Side-chain replacements in a minibinder against a bacterial methionine sulfoxide reductase

The binder covers a surface of peptide-methionine (R)-S-oxide reductase from Pseudomonadota that consists mostly of loops, with a few strand residues alongside. Aromatic rings and a proline lie among small polar residues, aspartates and arginines. All structures here are models, and every verdict on binding is a prediction drawn from them, with nothing measured.

Target sequence: MKIMRRTKRHVFGAMTGFFASGAARSAPALAYEIDHGAAGWRRRLSAEQFRVLRRGGTEAPFASPLLKERREGIYRCAGCALELFSSATKFDSGTGWPSFWKPLDGSVATHADAAGHMRNEVHCRRCGGHLGHVFDDGPKPTGLRYCMNGAALDFRQEDA

Starting binder, 93 residues: EEELEELSPEEREKLLKSFKAMLEAIEKNPEKLTLNTYKEWFPFVEKIAEIKALRKVIKKFLPEVKKEMASKDAKKMRKLLLKILKAIIKALE

Modelled complex:
Amino acid sequence: MKIMRRTKRHVFGAMTGFFASGAARSAPALAYEIDHGAAGWRRRLSAEQFRVLRRGGTEAPFASPLLKERREGIYRCAGCALELFSSATKFDSGTGWPSFWKPLDGSVATHADAAGHMRNEVHCRRCGGHLGHVFDDGPKPTGLRYCMNGAALDFRQEDA
Amino acid sequence: EEELEELSPEEREKLLKSFKAMLEAIEKNPEKLTLNTYKEWFPFVEKIAEIKALRKVIKKFLPEVKKEMASKDAKKMRKLLLKILKAIIKALE
Repeated sequence: MKIMRRTKRHVFGAMTGFFASGAARSAPALAYEIDHGAAGWRRRLSAEQFRVLRRGGTEAPFASPLLKERREGIYRCAGCALELFSSATKFDSGTGWPSFWKPLDGSVATHADAAGHMRNEVHCRRCGGHLGHVFDDGPKPTGLRYCMNGAALDFRQEDA
Repeated sequence: EEELEELSPEEREKLLKSFKAMLEAIEKNPEKLTLNTYKEWFPFVEKIAEIKALRKVIKKFLPEVKKEMASKDAKKMRKLLLKILKAIIKALE
């Protein structure tokens, strides 16, 4: 995945919704591989996970126990269990949210916020769950900081 | 969800701890905080105006928040955040 030198056009609402309302659409298309609908997601997710993954909410800074997580392992999407980040790319940004300098290949997608906040939203490629934002003030080798809500992640320790 | 959020006592305590941690980060290690850090924190602060207990406190800062989000001056953003955080902490304690 190349960083943002080449912009891909973003379709309003199509990336986050599988149901399109509008005169121009003749057939529904699934936006993401996994979609349980609102009721299904509410049954599967805690209230905080739902607020973040499905409603685009932001966890309070310094609230996540993952800030103190130091073990080797994989951070998965809390909604669909897709592997998103390796602990090897995790670092302490000082911002109050879990931070990574690189995702696993093909795990996330980004979109520029339409409201002009100059932030790039990051979401799970499989279920579309909101994860956080990516910035260009991160460490080498990528220079990127994926600033993730801990409530959107599920840590699985790897066998050492 | 269109309604203002109400806080449980547990949620109130968690938010208070978060805001105190943000205040500490600014006061003790400001060199770790960048313009991008404040760009992350300001949207969070704006969203908590949806919380019923904090709406009045935050609403009076919103014009300044909008002005400083357009500014690229990290010192001014930090000064505003300190004011807001202290007001929020006072309202929650």

Replacements are always in the binder. Each design is built from and compared with the reference, the best design so far.

The first design makes two replacements in helix 1, M22Y and A25L. M22 rests on target P61 and F62, while A25 only grazes F62. Predicted binding is greatly reduced. The binder has no reliable placement, perhaps because the larger side chains together crowd this loop.

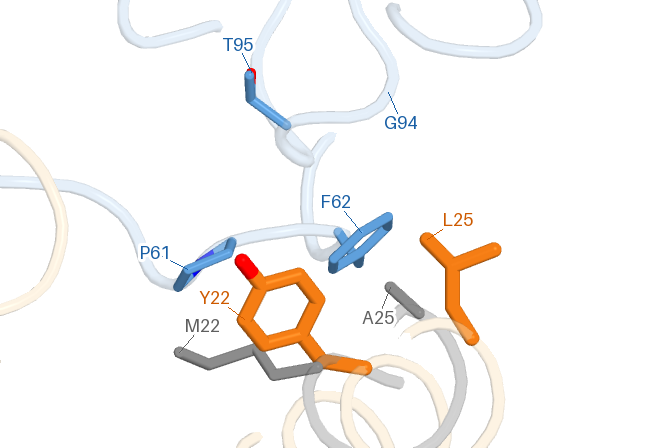
M22Y and A25L, overlaid on the earlier pose near target P61 and F62, with old side chains gray, new ones orange and target residues blue. Only one of the repeated predictions is pictured each time, with dashes for its possible hydrogen bonds; only those that persist from model to model count as bonds in the text.

The next design pairs M22E with F44Y, replacing a helix 2 phenylalanine that lies against target T58, A60 and P61. It scores far below the reference, again without a dependable pose. Both replacements bring polar groups to largely nonpolar contacts, and either could be responsible.

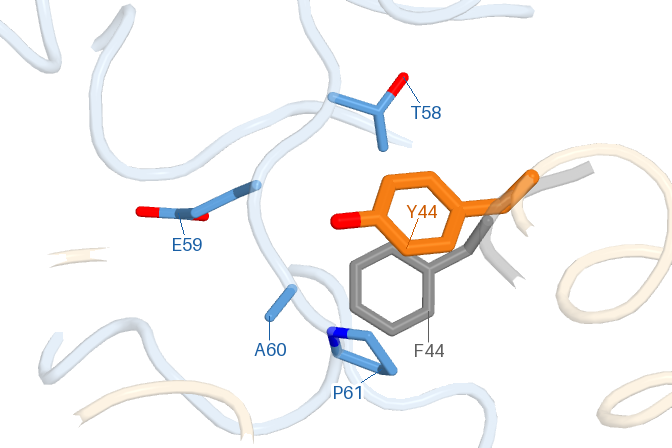
F44Y beside target T58, A60 and P61.

E1R, A21M, L33Y and E40P come together. E1 has no lasting contact, A21 touches target F62, L33 brushes G94, and E40 lies on W97 and F135 while forming a salt bridge with R145. The predicted effect is strongly negative, and the model cannot place the binder confidently. Proline removes the charge and may distort helix 2, though it is only one suspect.

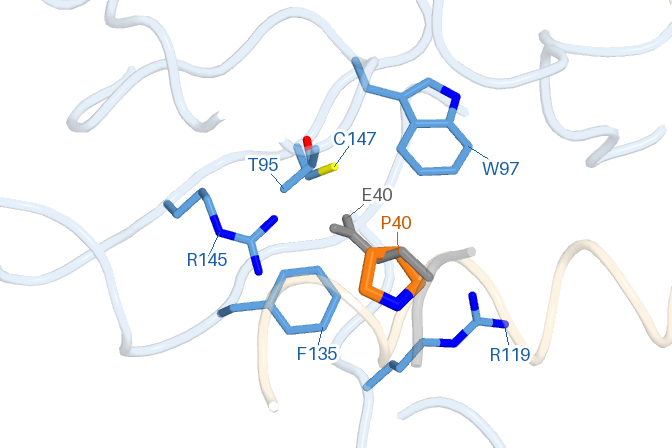
E40P near target W97, F135 and R145.

K32P changes a loop lysine that skims target D92 and S93, and F44V shrinks the ring beside target P61. Predicted binding is sharply reduced. The pose moves, P32 makes no steady contact, and V44 scarcely reaches target T58 and W97. Valine is probably too short to cover the same surface.

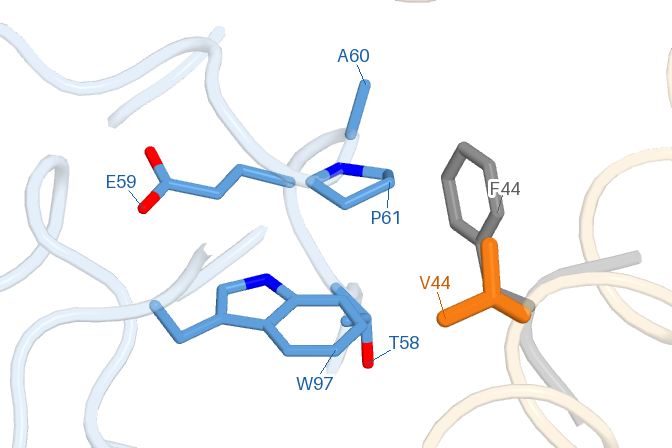
F44V with target T58, A60, P61 and W97.

K32R changes the same lysine, accompanied by I51T at a position with no steady target contact. This design scores above the reference and replaces it. R32 forms a salt bridge with target D92 and hydrogen-bonds to its backbone, while T51 stays off the target. Arginine's reach and multiple hydrogen-bond donors are the likelier explanation.

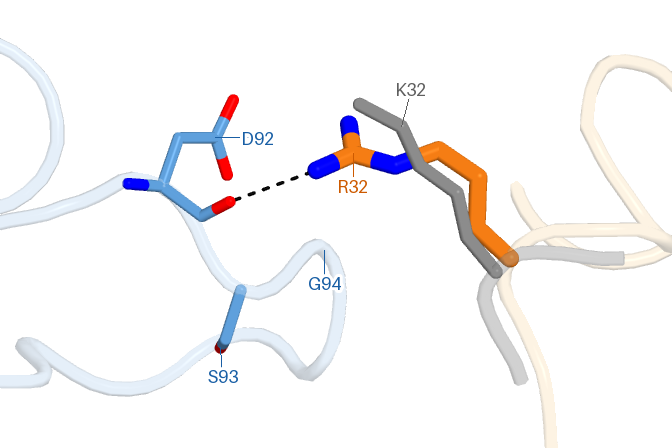
K32R beside target D92, S93 and G94.

In helix 2, N36D alters a hydrogen-bond partner of target D137, and E40Q neutralizes the partner of target R145. The predicted effect is negative. In a shifted pose, Q40 keeps its packing and hydrogen-bonds to R145, and binder W41 gains target P61. D36, however, brings its negative charge close to D137, a plausible source of repulsion.

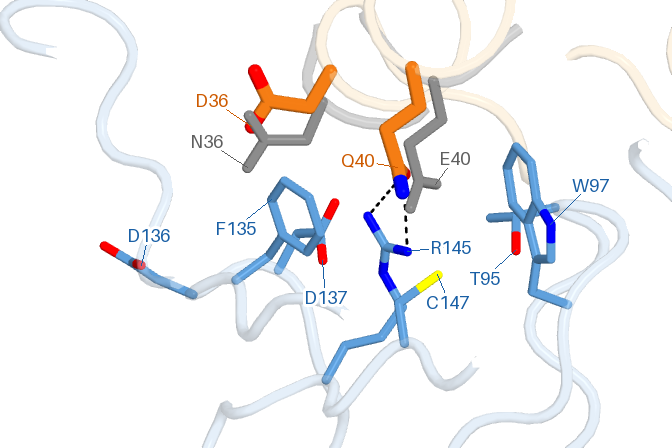
E40Q and N36D near target F135, D137 and R145.

E40Q returns with A25M, K39R and I58V. Binder A25 rests on target F62, whereas binder K39 and I58 have no steady contacts. Predicted binding is improved, and all four replacements pass into the reference. M25 spans target F62 and G94, Q40 again hydrogen-bonds to R145, and R39 and V58 remain out of contact. The added nonpolar coverage may help, though no replacement is isolated. Glutamine's presence here also points toward N36D as the previous design's problem.

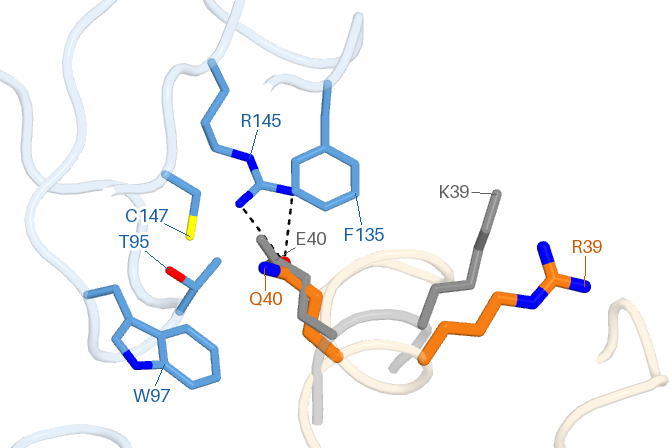
E40Q and K39R, with target W97, F135 and R145.

M25S shortens that methionine, and N36A trims an asparagine that lies on target F135 and hydrogen-bonds to D137. Predicted binding is essentially unchanged, so the reference stands. The pose adjusts, with S25 touching target F62 and hydrogen-bonding to the G94 backbone, A36 keeping F135, and binder L33 settling on G94. These contacts may compensate for those lost.

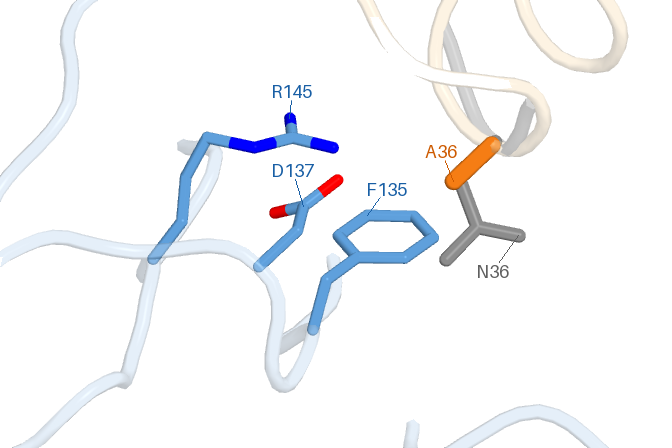
N36A near target F135 and D137, with the old binder overlaid on the new pose.

Another design combines A21V, L33S, F44M and K47D. A21 touches target F62, L33 grazes G94, F44 covers A60 and P61, and K47 has no steady partner. It scores far below the reference. D47 gains a salt bridge with target R119 and a hydrogen bond to T58, and M44 lies on P61 and W97. But the binder shifts, losing the M25 contact with target G94, the R32 bridge to D92 and the N36 bond to D137. The gains apparently cannot offset this disruption.

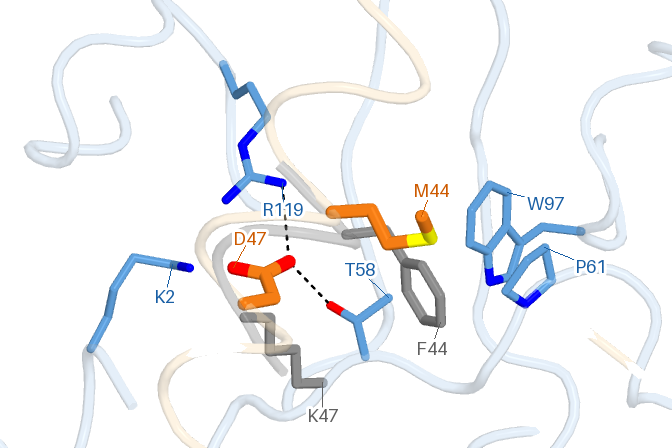
F44M and K47D near target T58, P61, W97 and R119, with the old binder overlaid on the new pose.

A21V, at the contact with target F62, is next paired with K14M, whose lysine just reaches target A63. Predicted binding is reduced. M14 packs against A63 and V21 stays on F62, but the pose moves and binder M25 leaves target G94. Branched valine may hold helix 1 less snugly than alanine does.

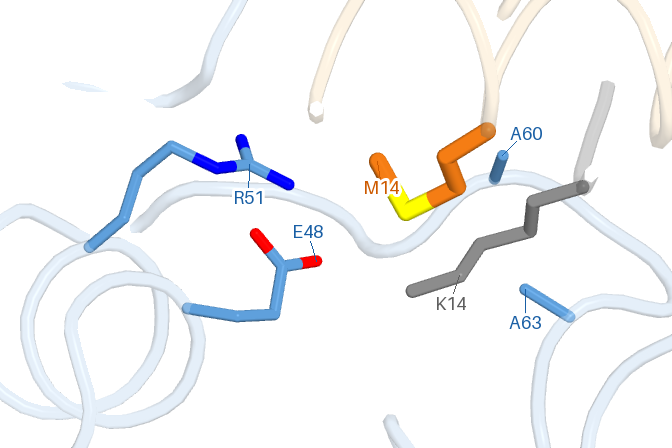
K14M near target A60 and A63.

R32Y and L33A change the loop residues that bind target D92 and brush G94, respectively. The predicted effect is large and negative. In the altered pose Y32 lies on G94 and A33 has no steady contact. Tyrosine cannot supply the salt bridge, which probably accounts for part of the loss.

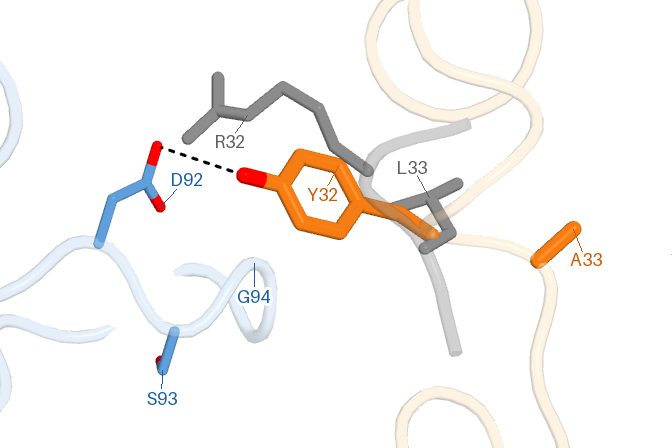
R32Y and L33A beside target D92 and G94, with the old binder overlaid on the new pose.

L33R replaces the leucine near target G94, and Q40R the glutamine that meets target W97, F135 and R145. Predicted binding is much reduced. The binder moves, M25 loses target G94, and R33 and R40 only skim G94 and W97, respectively. A positive charge at position 40 is likely a poor neighbor for target R145.

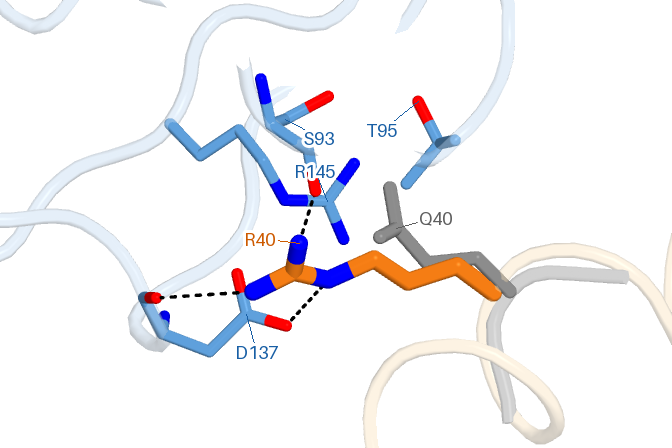
Q40R near target T95, D137 and R145, with the old binder overlaid on the new pose.

A21L enlarges the alanine on target F62, while R32P removes the arginine bound to D92. The design scores far below the reference. L21 keeps F62, but P32 has no steady partner and M25 loses G94. New packing on target M118, R119 and C147 seems unable to make up for these losses.

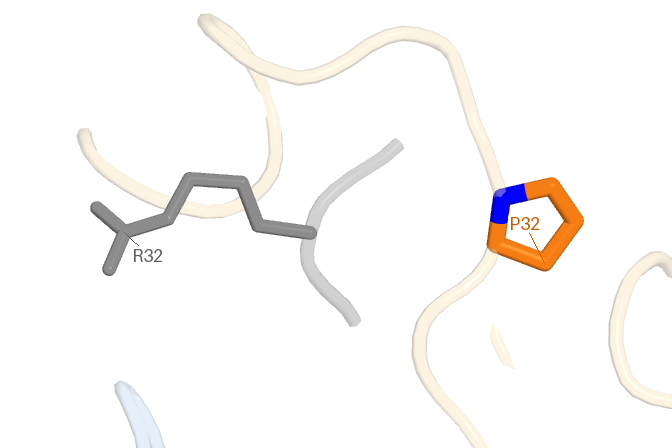
R32P, with the old binder overlaid on the new pose and no target residue close enough to draw.

R32Q offers a neutral polar substitute for the partner of target D92, and T37V removes the hydroxyl from a residue lying on target T95. The predicted effect is negative. V37 keeps T95, but Q32 makes no lasting contact and M25 again leaves G94. Although binder Q40 gains target C147 and binder E46 bonds to H117, the missing salt bridge probably matters more.

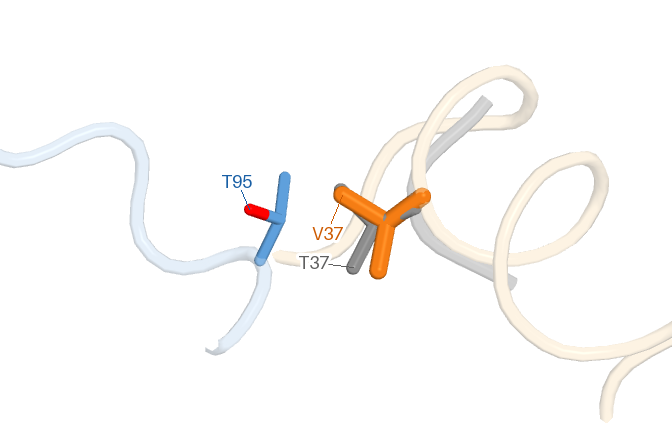
T37V against target T95.

S18Q lengthens a serine that hydrogen-bonds to the backbone of target P61, and M22E again replaces the methionine on P61 and F62. Predicted binding is heavily reduced, and no trustworthy pose emerges. Both designs with M22E end this way, suggesting that a carboxylate is costly against these rings.

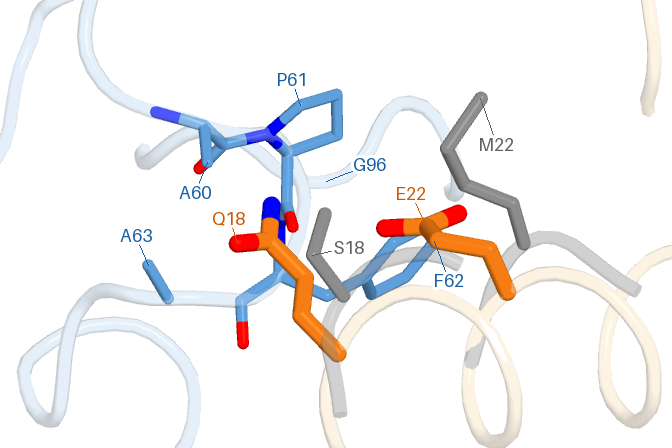
S18Q and M22E, overlaid on the earlier pose near target P61 and F62.

P43D in helix 2 and L82I in helix 4 both change residues without steady target contacts. Predicted binding is improved, and this design becomes the reference. D43 forms a salt bridge with target R119, binder K47 gains a hydrogen bond to target T58, and I82 stays off the interface. The charge pair is a likely contributor, and removing proline may also steady the helix.

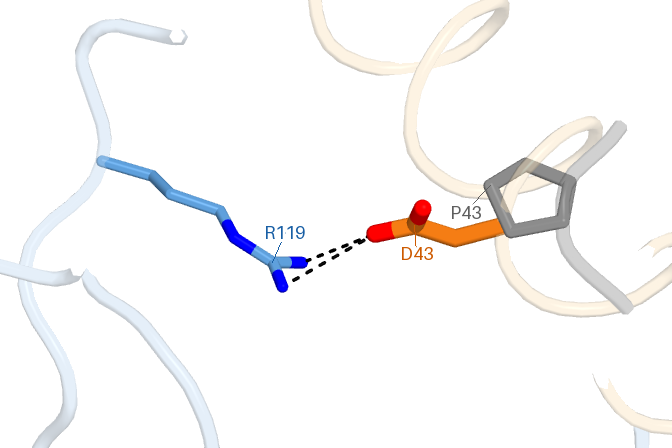
P43D beside target R119.

E24S and K52R likewise replace residues that have no lasting target partner. Predicted binding is about unchanged, and neither is kept. Neither new side chain engages the target, which fits the result.

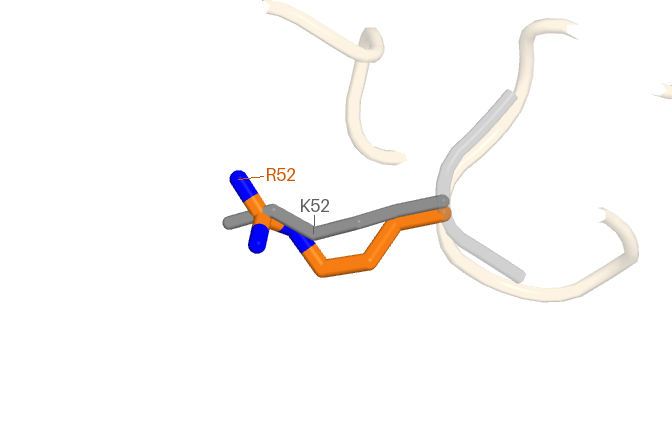
K52R, with the old binder overlaid on the new pose and no target residue near enough to draw.

The best design overall therefore carries A25M, K32R, K39R, E40Q, P43D, I51T, I58V and L82I. It scores far above the starting binder, with a confidently predicted interface.

Final binder: EEELEELSPEEREKLLKSFKAMLEMIEKNPERLTLNTYRQWFDFVEKIAETKALRKVVKKFLPEVKKEMASKDAKKMRKLLIKILKAIIKALE

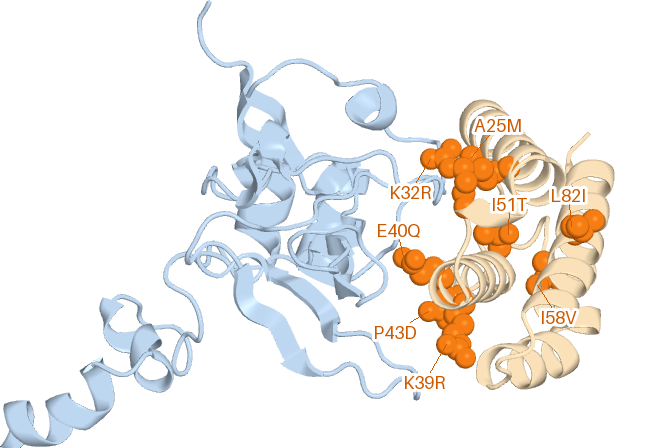
The final complex, with the target pale blue, the binder pale orange and side chains that differ from the start as orange spheres.

The predictions favor a nonpolar center bordered by matched polar partners. Binder A21, M22 and F44 cover the target loop from A60 to F62, with S18 bonding to its backbone. Binder W41 lies on target F62, T95 and W97, with T37 also on T95, though W41 itself is never varied. Methionine at binder position 25 reaches target G94, and serine is tolerated there alongside N36A. Around this center, the models favor arginine at 32 for target D92, aspartate at 43 for target R119, a neutral residue at 36 beside target D137, and glutamine or glutamate at 40 for target R145.

The predictions disfavor like charges facing target D137 or R145, glutamate or tyrosine at binder position 22, enlargement of A21, and the tested replacements of R32, L33 and F44. These changes all come in combinations, so individual blame remains an inference. Throughout, a new contact appears most useful when the existing ones survive it.